# Editing a nanobody against a Spirochaetota HPt domain

The starting design is a nanobody that sits on a mostly helical face of its target, an HPt domain-containing protein from Spirochaetota. Every structure here, and every gain, loss or neutral effect, is a computational estimate and not a measurement.

Target: MEELNIFDYDKLLENYYNEEKIINEVLMIFTNTVRSQLEELKVIMASEPIDIGKIRFIAHSIKGSAHNLTCMKLGDIAFDVQKACDEENTELIKQLLTVILPVFKETYEKIQRYLSI

Starting nanobody: QVQLVESGGGLVQPGGSLRLSCAASGSTFSTNVMGWYRQAPGKQRELVAHIFSDGYTIYADSVKGRFTISRDNAKNTVYLQMNSLKPEDTAVYYCNEVDVSLLASAGRNLEEAFSWGQGTQVTVSS

Predicted starting complex, target first:
């Protein structure tokens, strides 16, 4: 299957008027921001008490930026984390964070193919 | 309204050093991505370095090992230490800030997430 729900560069180009230079700069910023956000989520989940409100805020941010940049699978998982936070379902939050990491790795690798020389 | 003011540019001989500063106001500096770009006459603006809110840094290959970006969140200031300067480093250097929250809500213009300073001239010449 073409995994366009992971990242769709052609759709992103269409959405932003084929401005490839700014798009590539934004993608580089996005991938490193999300990496940092996921590392922060790991720290929060290891803390006592777990700050669910902060997890929800980070998840909401990842969802919005991922969806804007055609990273639909990553955005959808982040939305599921946000919903699990609304339910205060700590076990589901933990499970979803184990899913989001490999989805991010997959997303990152696809994006890097377009950014690399 | 974000305002970015660069300083520290000037004329320097090859092999010399300069330190650029960029003072930010009107922003949530500590949560945003800061950076330096440069533009030589007749060329497109290019990335020099970014520094993320957690201190992670990215450098263009052409400056890696010679330039160091840093930030002081207490002073809302970002710095670029430029060592071993070469004539090809001659350019106007622009400070920038990326508001990552605007990336989540960006409409049809990604440039709206970026804020720019006025630029400072760096000239590397004998």
């Amino acid at each position: 299957m073409e995994e366009l729900n992971i990242f769709d560069y052609d759709k992103l180009l269409e959405n932003y008027y084929n401005e490839e230079k700014i798009i590539n700069e934004v993608l580089m910023i996005f991938t490193n921001t999300v990496r940092s956000q996921l590392e922060e989520l790991k720290v929060i989940m290891a803390s006592e008490p777990i700050d669910i409100g902060k997890i929800r805020f980070i998840a909401h941010s990842i969802k919005g930026s991922a969806h804007n940049l055609t990273c639909m699978k990553l955005g959808d998982i982040a939305f599921d984390v946000q919903k699990a936070c609304d339910e205060e379902n700590t076990e589901l939050i933990k499970q979803l964070l184990t899913v989001i990491l490999p989805v991010f790795k997959e997303t990152y690798e696809k994006i890097q193919r377009y950014l690399s020389i | 309204q974000v305002q970015l003011v660069e300083s520290g540019g000037g004329l320097v001989q090859p092999g010399g050093s300069l330190r650029l500063s960029c003072a930010a106001s009107g922003s949530t500096f500590s949560t945003n991505v800061m950076g330096w770009y440069r533009q030589a006459p007749g060329k497109q603006r290019e990335l020099v370095a970014h520094i993320f809110s957690d201190g992670y840094t990215i450098y263009a290959d052409s400056v890696k090992g010679r330039f160091t970006i840093s930030r002081d969140n207490a002073k809302n200031t970002v710095y670029l230490q430029m060592n071993s300067l070469k004539p090809e480093d001659t350019a106007v250097y622009y400070c920038n800030e990326v508001d990552v929250s605007l990336l989540a809500s960006a409409g049809r213009n990604l440039e709206e997430a970026f804020s720019w300073g006025q630029g400072t001239q760096v000239t590397v010449s004998s």

Residues are numbered sequentially along each chain, not by an antibody scheme. The binder's CDR3 lays Val98, Leu103, Leu110 and Phe114 across a hydrophobic patch formed by the target's Tyr16, Ile22, Ile23, Val26 and Ile29, while the loop's backbone hydrogen-bonds to target Tyr16 and Asn68. From CDR2, His50, Phe52, Tyr56 and Ile58 cover target Met28, Ile29 and Asn32, and Asp54 hydrogen-bonds to target Ser36. Framework Tyr37 and Arg45 meet target Glu25 and Lys21, respectively.

Each round edits the template, the best design so far, and is compared with it.

## CDR3 around target Tyr16 and Val26

Round 1 changes leucine 103 to alanine and leucine 110 to proline. Predicted binding is greatly reduced, and the starting design remains the template. Both leucines rest against target Val26, and Leu110 also reaches Tyr16 and Ile23. The variant cannot be placed reliably, but alanine probably leaves a gap, while proline may distort the loop.

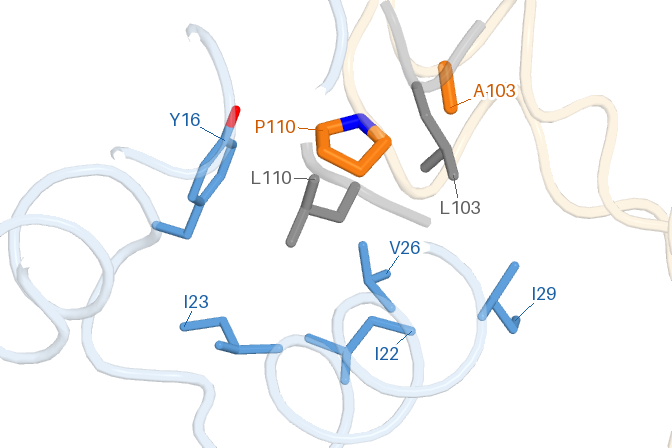
Leucine 103 to alanine and leucine 110 to proline, overlaid on the earlier pose, with old side chains gray, new ones orange, and target residues including Tyr16 and Val26 blue. These views use one predicted model apiece and draw its polar contacts as dashes; the text goes by what most predictions agree on, which may be fewer bonds.

In round 2, arginine 108 to methionine with asparagine 109 to tryptophan is computed to be highly unfavorable. In the template, Arg108 lies against target Tyr17 and Asn109 only grazes Tyr16. Hydrophobic side chains can suit such aromatic neighbors, but no dependable pose emerges, so contacts cannot explain the loss.

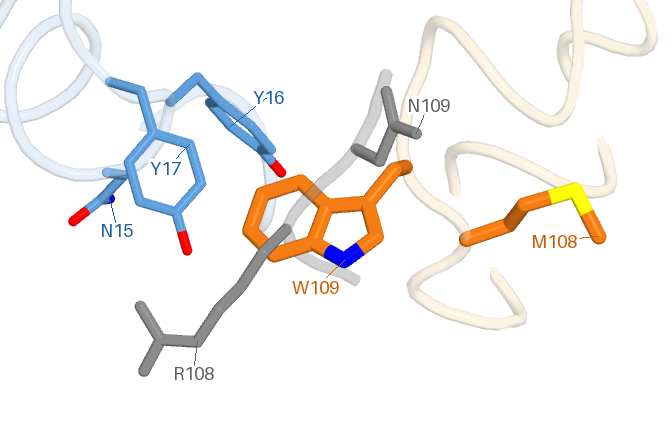
Arginine 108 to methionine and asparagine 109 to tryptophan, overlaid on the earlier pose near target Tyr16 and Tyr17.

Round 3 combines tyrosine 56 to glycine, leucine 110 to valine and glutamate 111 to glutamine. The modelled interaction gets much weaker, and its geometry is uncertain. Glutamine removes a negative charge near target Glu19, which ought to ease repulsion. Any benefit is presumably outweighed by losing the ring against target Asn32 or shortening the side chain in the hydrophobic patch.

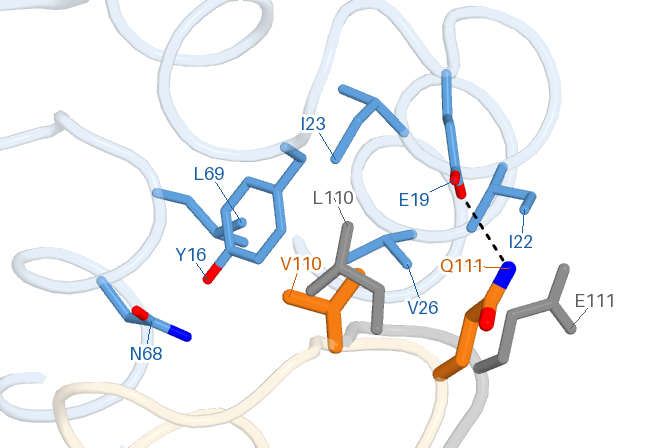
Leucine 110 to valine and glutamate 111 to glutamine near target Glu19, Ile22 and Val26.

## CDR2 and CDR3 along the target's helices

Round 4 takes phenylalanine 52 to valine and tyrosine 56 to glutamine, and is far inferior by the score. The template's two rings flank target Asn32, with Phe52 also covering Ile29. There is no trustworthy new pose, though the smaller replacements probably cannot supply the same broad, flat surface.

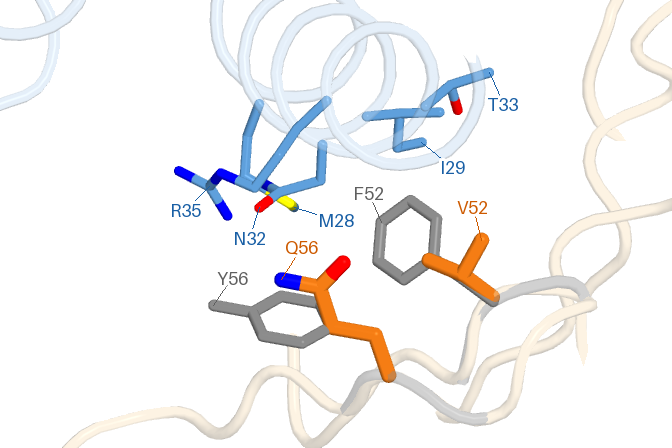
Phenylalanine 52 to valine and tyrosine 56 to glutamine, overlaid on the earlier pose near target Ile29 and Asn32.

In round 5, aspartate 54 to tyrosine with alanine 106 to glycine is predicted to weaken binding severely. Asp54 hydrogen-bonds to target Ser36, and the backbone of Ala106 to target Asn68. A bulky ring might disrupt the first bond and a flexible glycine loosen the second, but the variant's placement is too uncertain to tell.

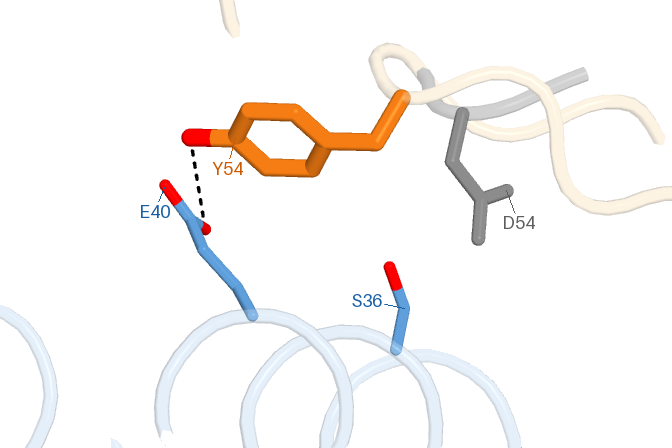
Aspartate 54 to tyrosine near target Ser36 and Glu40.

Round 6 changes isoleucine 58 to glutamate and phenylalanine 114 to histidine. Predicted binding is sharply reduced, with no settled pose. Ile58 normally meets target Met28 and Asn32, while Phe114 spans Ile22, Val26 and Ile29. Burying charged or polar groups against this largely nonpolar surface is likely to be costly.

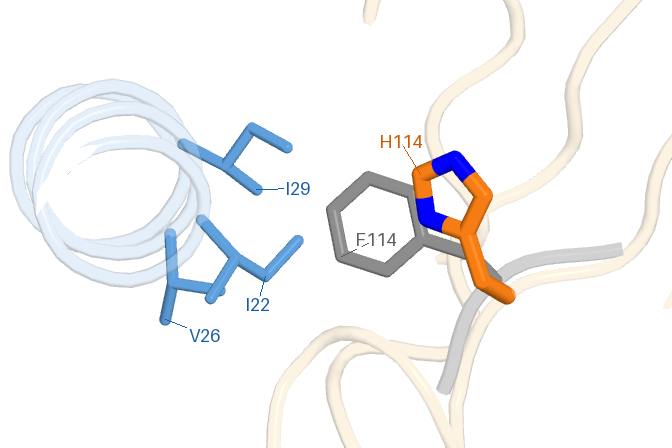
Phenylalanine 114 to histidine, overlaid on the earlier pose near target Ile22, Val26 and Ile29.

Round 7 pairs aspartate 54 to serine with leucine 110 to phenylalanine, and is inferior by the score. Ser54 gives up the bond to target Ser36. Phe110 keeps target Tyr16 and Val26 but trades Ile23 for Asn68 and Leu69, and binder Arg108 moves from target Tyr17 to Tyr16. Either the lost bond or the rearranged packing could be responsible.

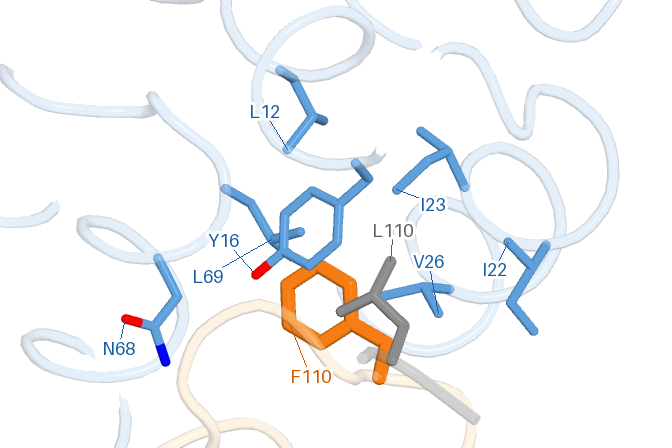
Leucine 110 to phenylalanine among target Tyr16, Val26, Asn68 and Leu69.

Round 8 tries histidine 50 to threonine alongside leucine 110 to phenylalanine. The pair is computed to be strongly unfavorable, so the template is still the starting design. Phe110 retains the leucine's partners and adds target Asn68 and Leu69. However, Thr50 loses target Ile29 and scarcely reaches Met28, and binder Arg108 leaves target Tyr17. Extra contact in CDR3 apparently does not make up for these losses.

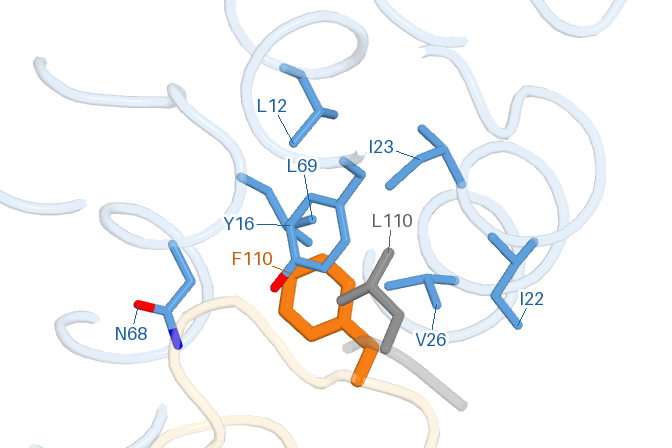
Leucine 110 to phenylalanine with target Tyr16, Ile23, Val26 and Leu69.

## The rim near target Asn15, Ser65 and Asn32

Round 9 changes alanine 104 to asparagine and alanine 106 to arginine. Predicted binding is improved, and this variant becomes the template. Both alanines' backbone bonds to target Asn68 disappear. Instead, Asn104 stays against target Gly64 and hydrogen-bonds to the backbone of Ser65, while Arg106 bonds to target Asn15. Binder Leu110 gains target Ile22, although Gly107 loses its bond to Tyr16 and Arg108 its contact with Tyr17. Longer polar side chains seem to suit this rim, even with Arg106 near the positive charge of target Lys11, but neither edit can be credited alone.

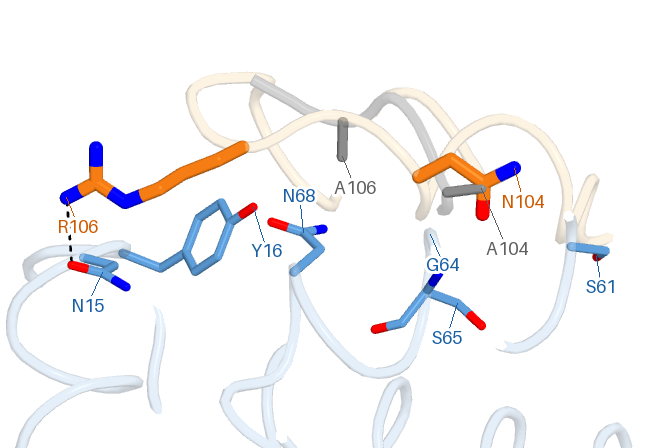
Alanine 104 to asparagine and alanine 106 to arginine near target Asn15, Gly64, Ser65 and Asn68.

Round 10 combines phenylalanine 52 to tyrosine, glycine 107 to arginine and alanine 113 to leucine. The modelled interaction gets stronger, and all three edits join the template. Tyr52 preserves the ring's contact with target Ile29 and Asn32 and adds a hydrogen bond to Asn32. Arg107 bonds through its backbone to target Tyr16, and Leu113 reaches target Val26, where alanine had no lasting contact.

Elsewhere, framework Leu47 takes over target Met28 from His50 and Ile58. Binder Leu103 gains target Ser65 and the backbone of Ser105 bonds to Asn68, while Asn104 eases away from target Gly64. The gain plausibly comes from adding bonds and nonpolar coverage around an intact core, though each edit's share is unknown.

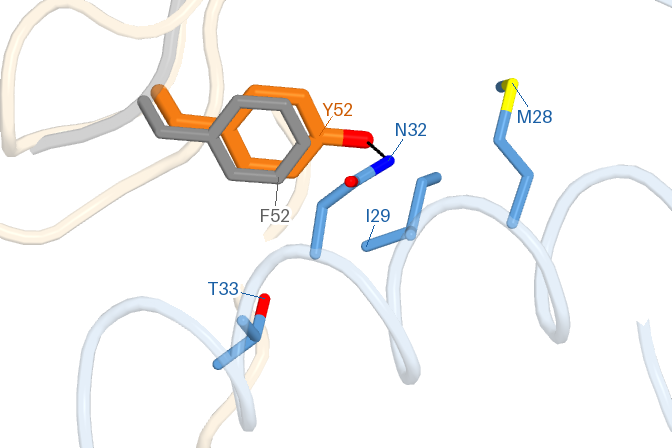
Phenylalanine 52 to tyrosine beside target Ile29 and Asn32.

## The hydrophobic patch and the CDR2 rings

In round 11, aspartate 54 to serine, arginine 108 to phenylalanine and leucine 110 to phenylalanine are together far inferior to the new template by the score. Ser54 keeps the bond to target Ser36 this time. Phe108 meets target Tyr16 and Leu69, and Phe110 adds Glu19 to the leucine's partners. Yet binder Arg106 loses its hold on target Asn15, and Arg107 its bond to Tyr16, suggesting that the added rings displace the loop's polar anchors.

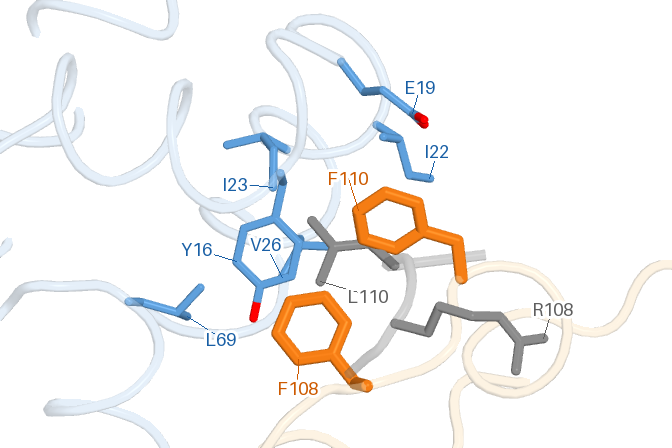
Arginine 108 and leucine 110, each changed to phenylalanine, near target Tyr16, Glu19 and Leu69.

Round 12 changes tyrosine 52 to serine and valine 100 to phenylalanine, which is predicted to weaken binding greatly. Ser52 surrenders target Ile29 and Asn32 and merely brushes Ser36. Phe100 meets target Val26, Ile29 and Phe30 instead of Thr33. The binder shifts, with Tyr56 sliding from target Asn32 to Ser36 and Arg106 leaving Asn15. Removing bulk in one place and adding it in another may unseat the whole interface.

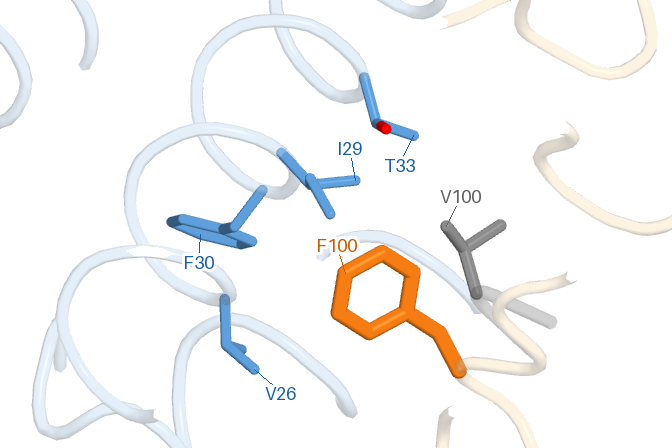
Valine 100 to phenylalanine near target Val26, Ile29, Phe30 and Thr33.

Round 13 takes tyrosine 56 to alanine and leucine 110 to asparagine. The modelled interaction gets far weaker. Ala56 no longer covers target Asn32, and Asn110 leaves the hydrophobic patch to hydrogen-bond with target Glu25. Binder Tyr52 exchanges target Ile29 and its bond to Asn32 for contact with Thr33, and Arg45 loses target Lys21. New polar contacts, including more between binder Asp54 and target Ser36, seem a poor substitute for buried nonpolar surface.

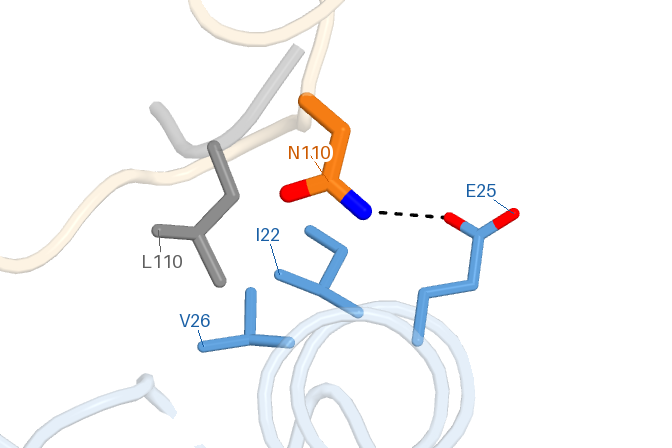
Leucine 110 to asparagine near target Ile22, Glu25 and Val26, with the old binder overlaid on the new pose.

Round 14 brings tyrosine 52 to asparagine, asparagine 104 to aspartate and serine 105 to asparagine. The set is computed to be very unfavorable. CDR3 changes modestly: Asp104 settles against target Gly64, Asn105 keeps the backbone bond to Asn68, and Leu103 loses Ser65. Asn52 hydrogen-bonds to target Ser36 and the backbone of Asn32, but lacks the ring's packing against Ile29 and Asn32. That loss is a likely cause, although the new charge may also matter.

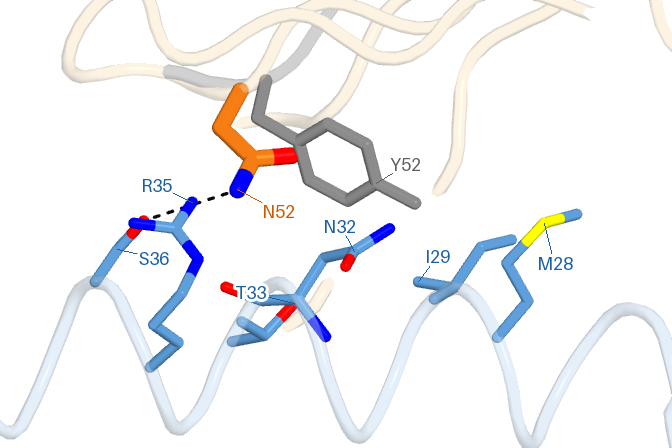
Tyrosine 52 to asparagine near target Ile29, Asn32 and Ser36.

In round 15, the edits are tyrosine 52 to asparagine, serine 105 to glutamine and phenylalanine 114 to valine. Predicted binding is heavily reduced, and no reliable pose results. Ser105 binds target Asn68 through its backbone, which glutamine could preserve. Suspicion therefore falls more on removing the rings, both of which cover target Ile29.

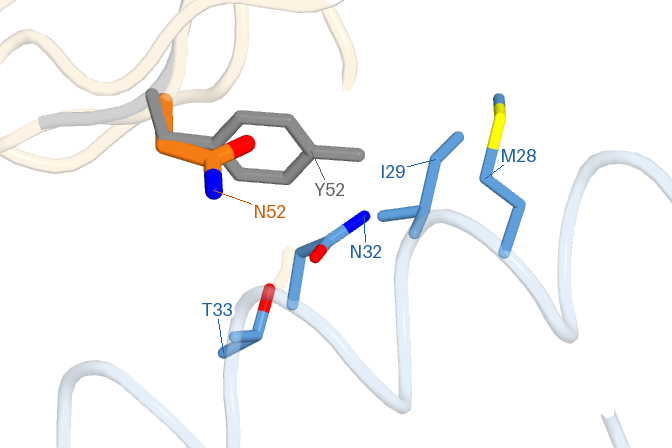
Tyrosine 52 to asparagine, overlaid on the earlier pose near target Ile29 and Asn32.

Round 16 combines valine 100 to arginine, arginine 108 to tryptophan and phenylalanine 114 to tyrosine. By the score it is far inferior, and its placement is unresolved. Arg108 only skims target Tyr17 in the template, whereas Val100 sits against Thr33 and Phe114 against the hydrophobic patch. A long charged chain at 100 or a buried hydroxyl at 114 could each fit poorly.

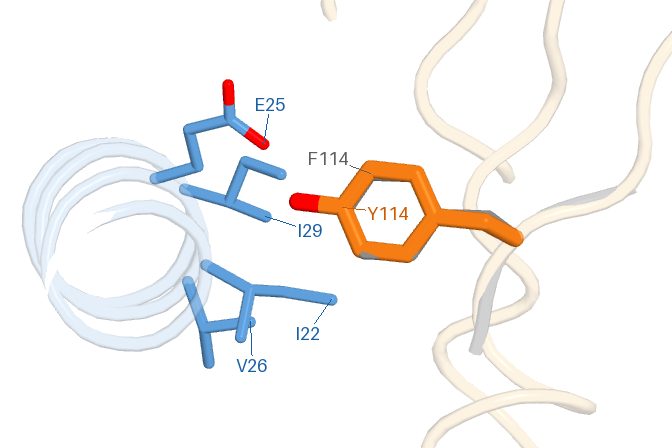
Phenylalanine 114 to tyrosine, overlaid on the earlier pose near target Ile22, Val26 and Ile29.

Round 17 changes tyrosine 56 to glycine, isoleucine 58 to leucine and leucine 110 to glutamine. These edits are predicted to weaken binding drastically and are not kept. No credible pose is found. Ile58 has only glancing contact with target Met28 and Asn32, so the likelier causes are the missing ring over Asn32 and a polar amide facing Ile22, Ile23 and Val26.

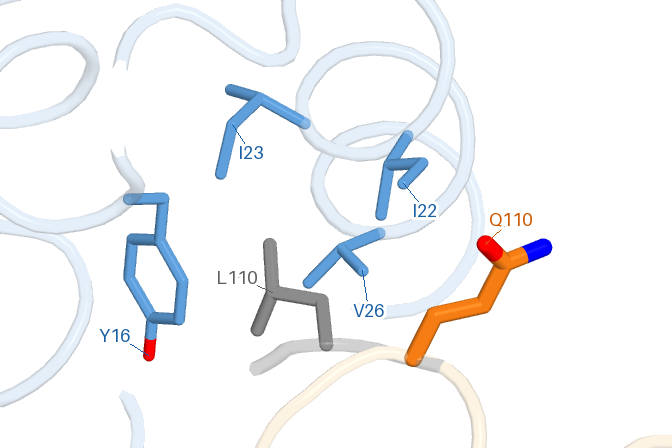
Leucine 110 to glutamine among target Tyr16, Ile22, Ile23 and Val26.

## The whole interface

The best design is the template from round 10, whose predicted binding is greatly improved over the start and whose interface is modelled with confidence. It carries phenylalanine 52 to tyrosine, alanine 104 to asparagine, alanine 106 to arginine, glycine 107 to arginine and alanine 113 to leucine.

Final nanobody: QVQLVESGGGLVQPGGSLRLSCAASGSTFSTNVMGWYRQAPGKQRELVAHIYSDGYTIYADSVKGRFTISRDNAKNTVYLQMNSLKPEDTAVYYCNEVDVSLLNSRRRNLEELFSWGQGTQVTVSS

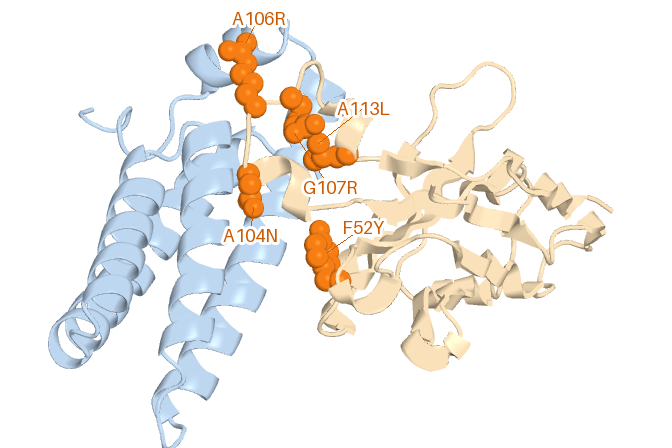
The final complex, with the target pale blue, the binder pale orange and side chains that differ from the start as orange spheres.

The predictions favor a binder that covers the target's hydrophobic patch with well-fitted nonpolar side chains: valine at 98, leucines at 103, 110 and 113, and phenylalanine at 114, with a compact valine at 100 beside target Thr33. Around target Asn32 they favor aromatic rings at 52 and 56, with Tyr52 also offering a hydrogen bond and His50 helping to cover Ile29. At the rim they favor polar anchors, from Arg106 to target Asn15, from Asp54 to Ser36, and from the CDR3 backbone to Tyr16 and Asn68.

The predictions disfavor designs that strip the CDR2 rings, put smaller or more polar residues at 110 or 114, or add aromatic bulk at 100, 108 or 110. Because every round combines edits, these preferences are inferred from recurring patterns. Overall, new contacts appear to help when the central packing stays intact and the rim remains anchored.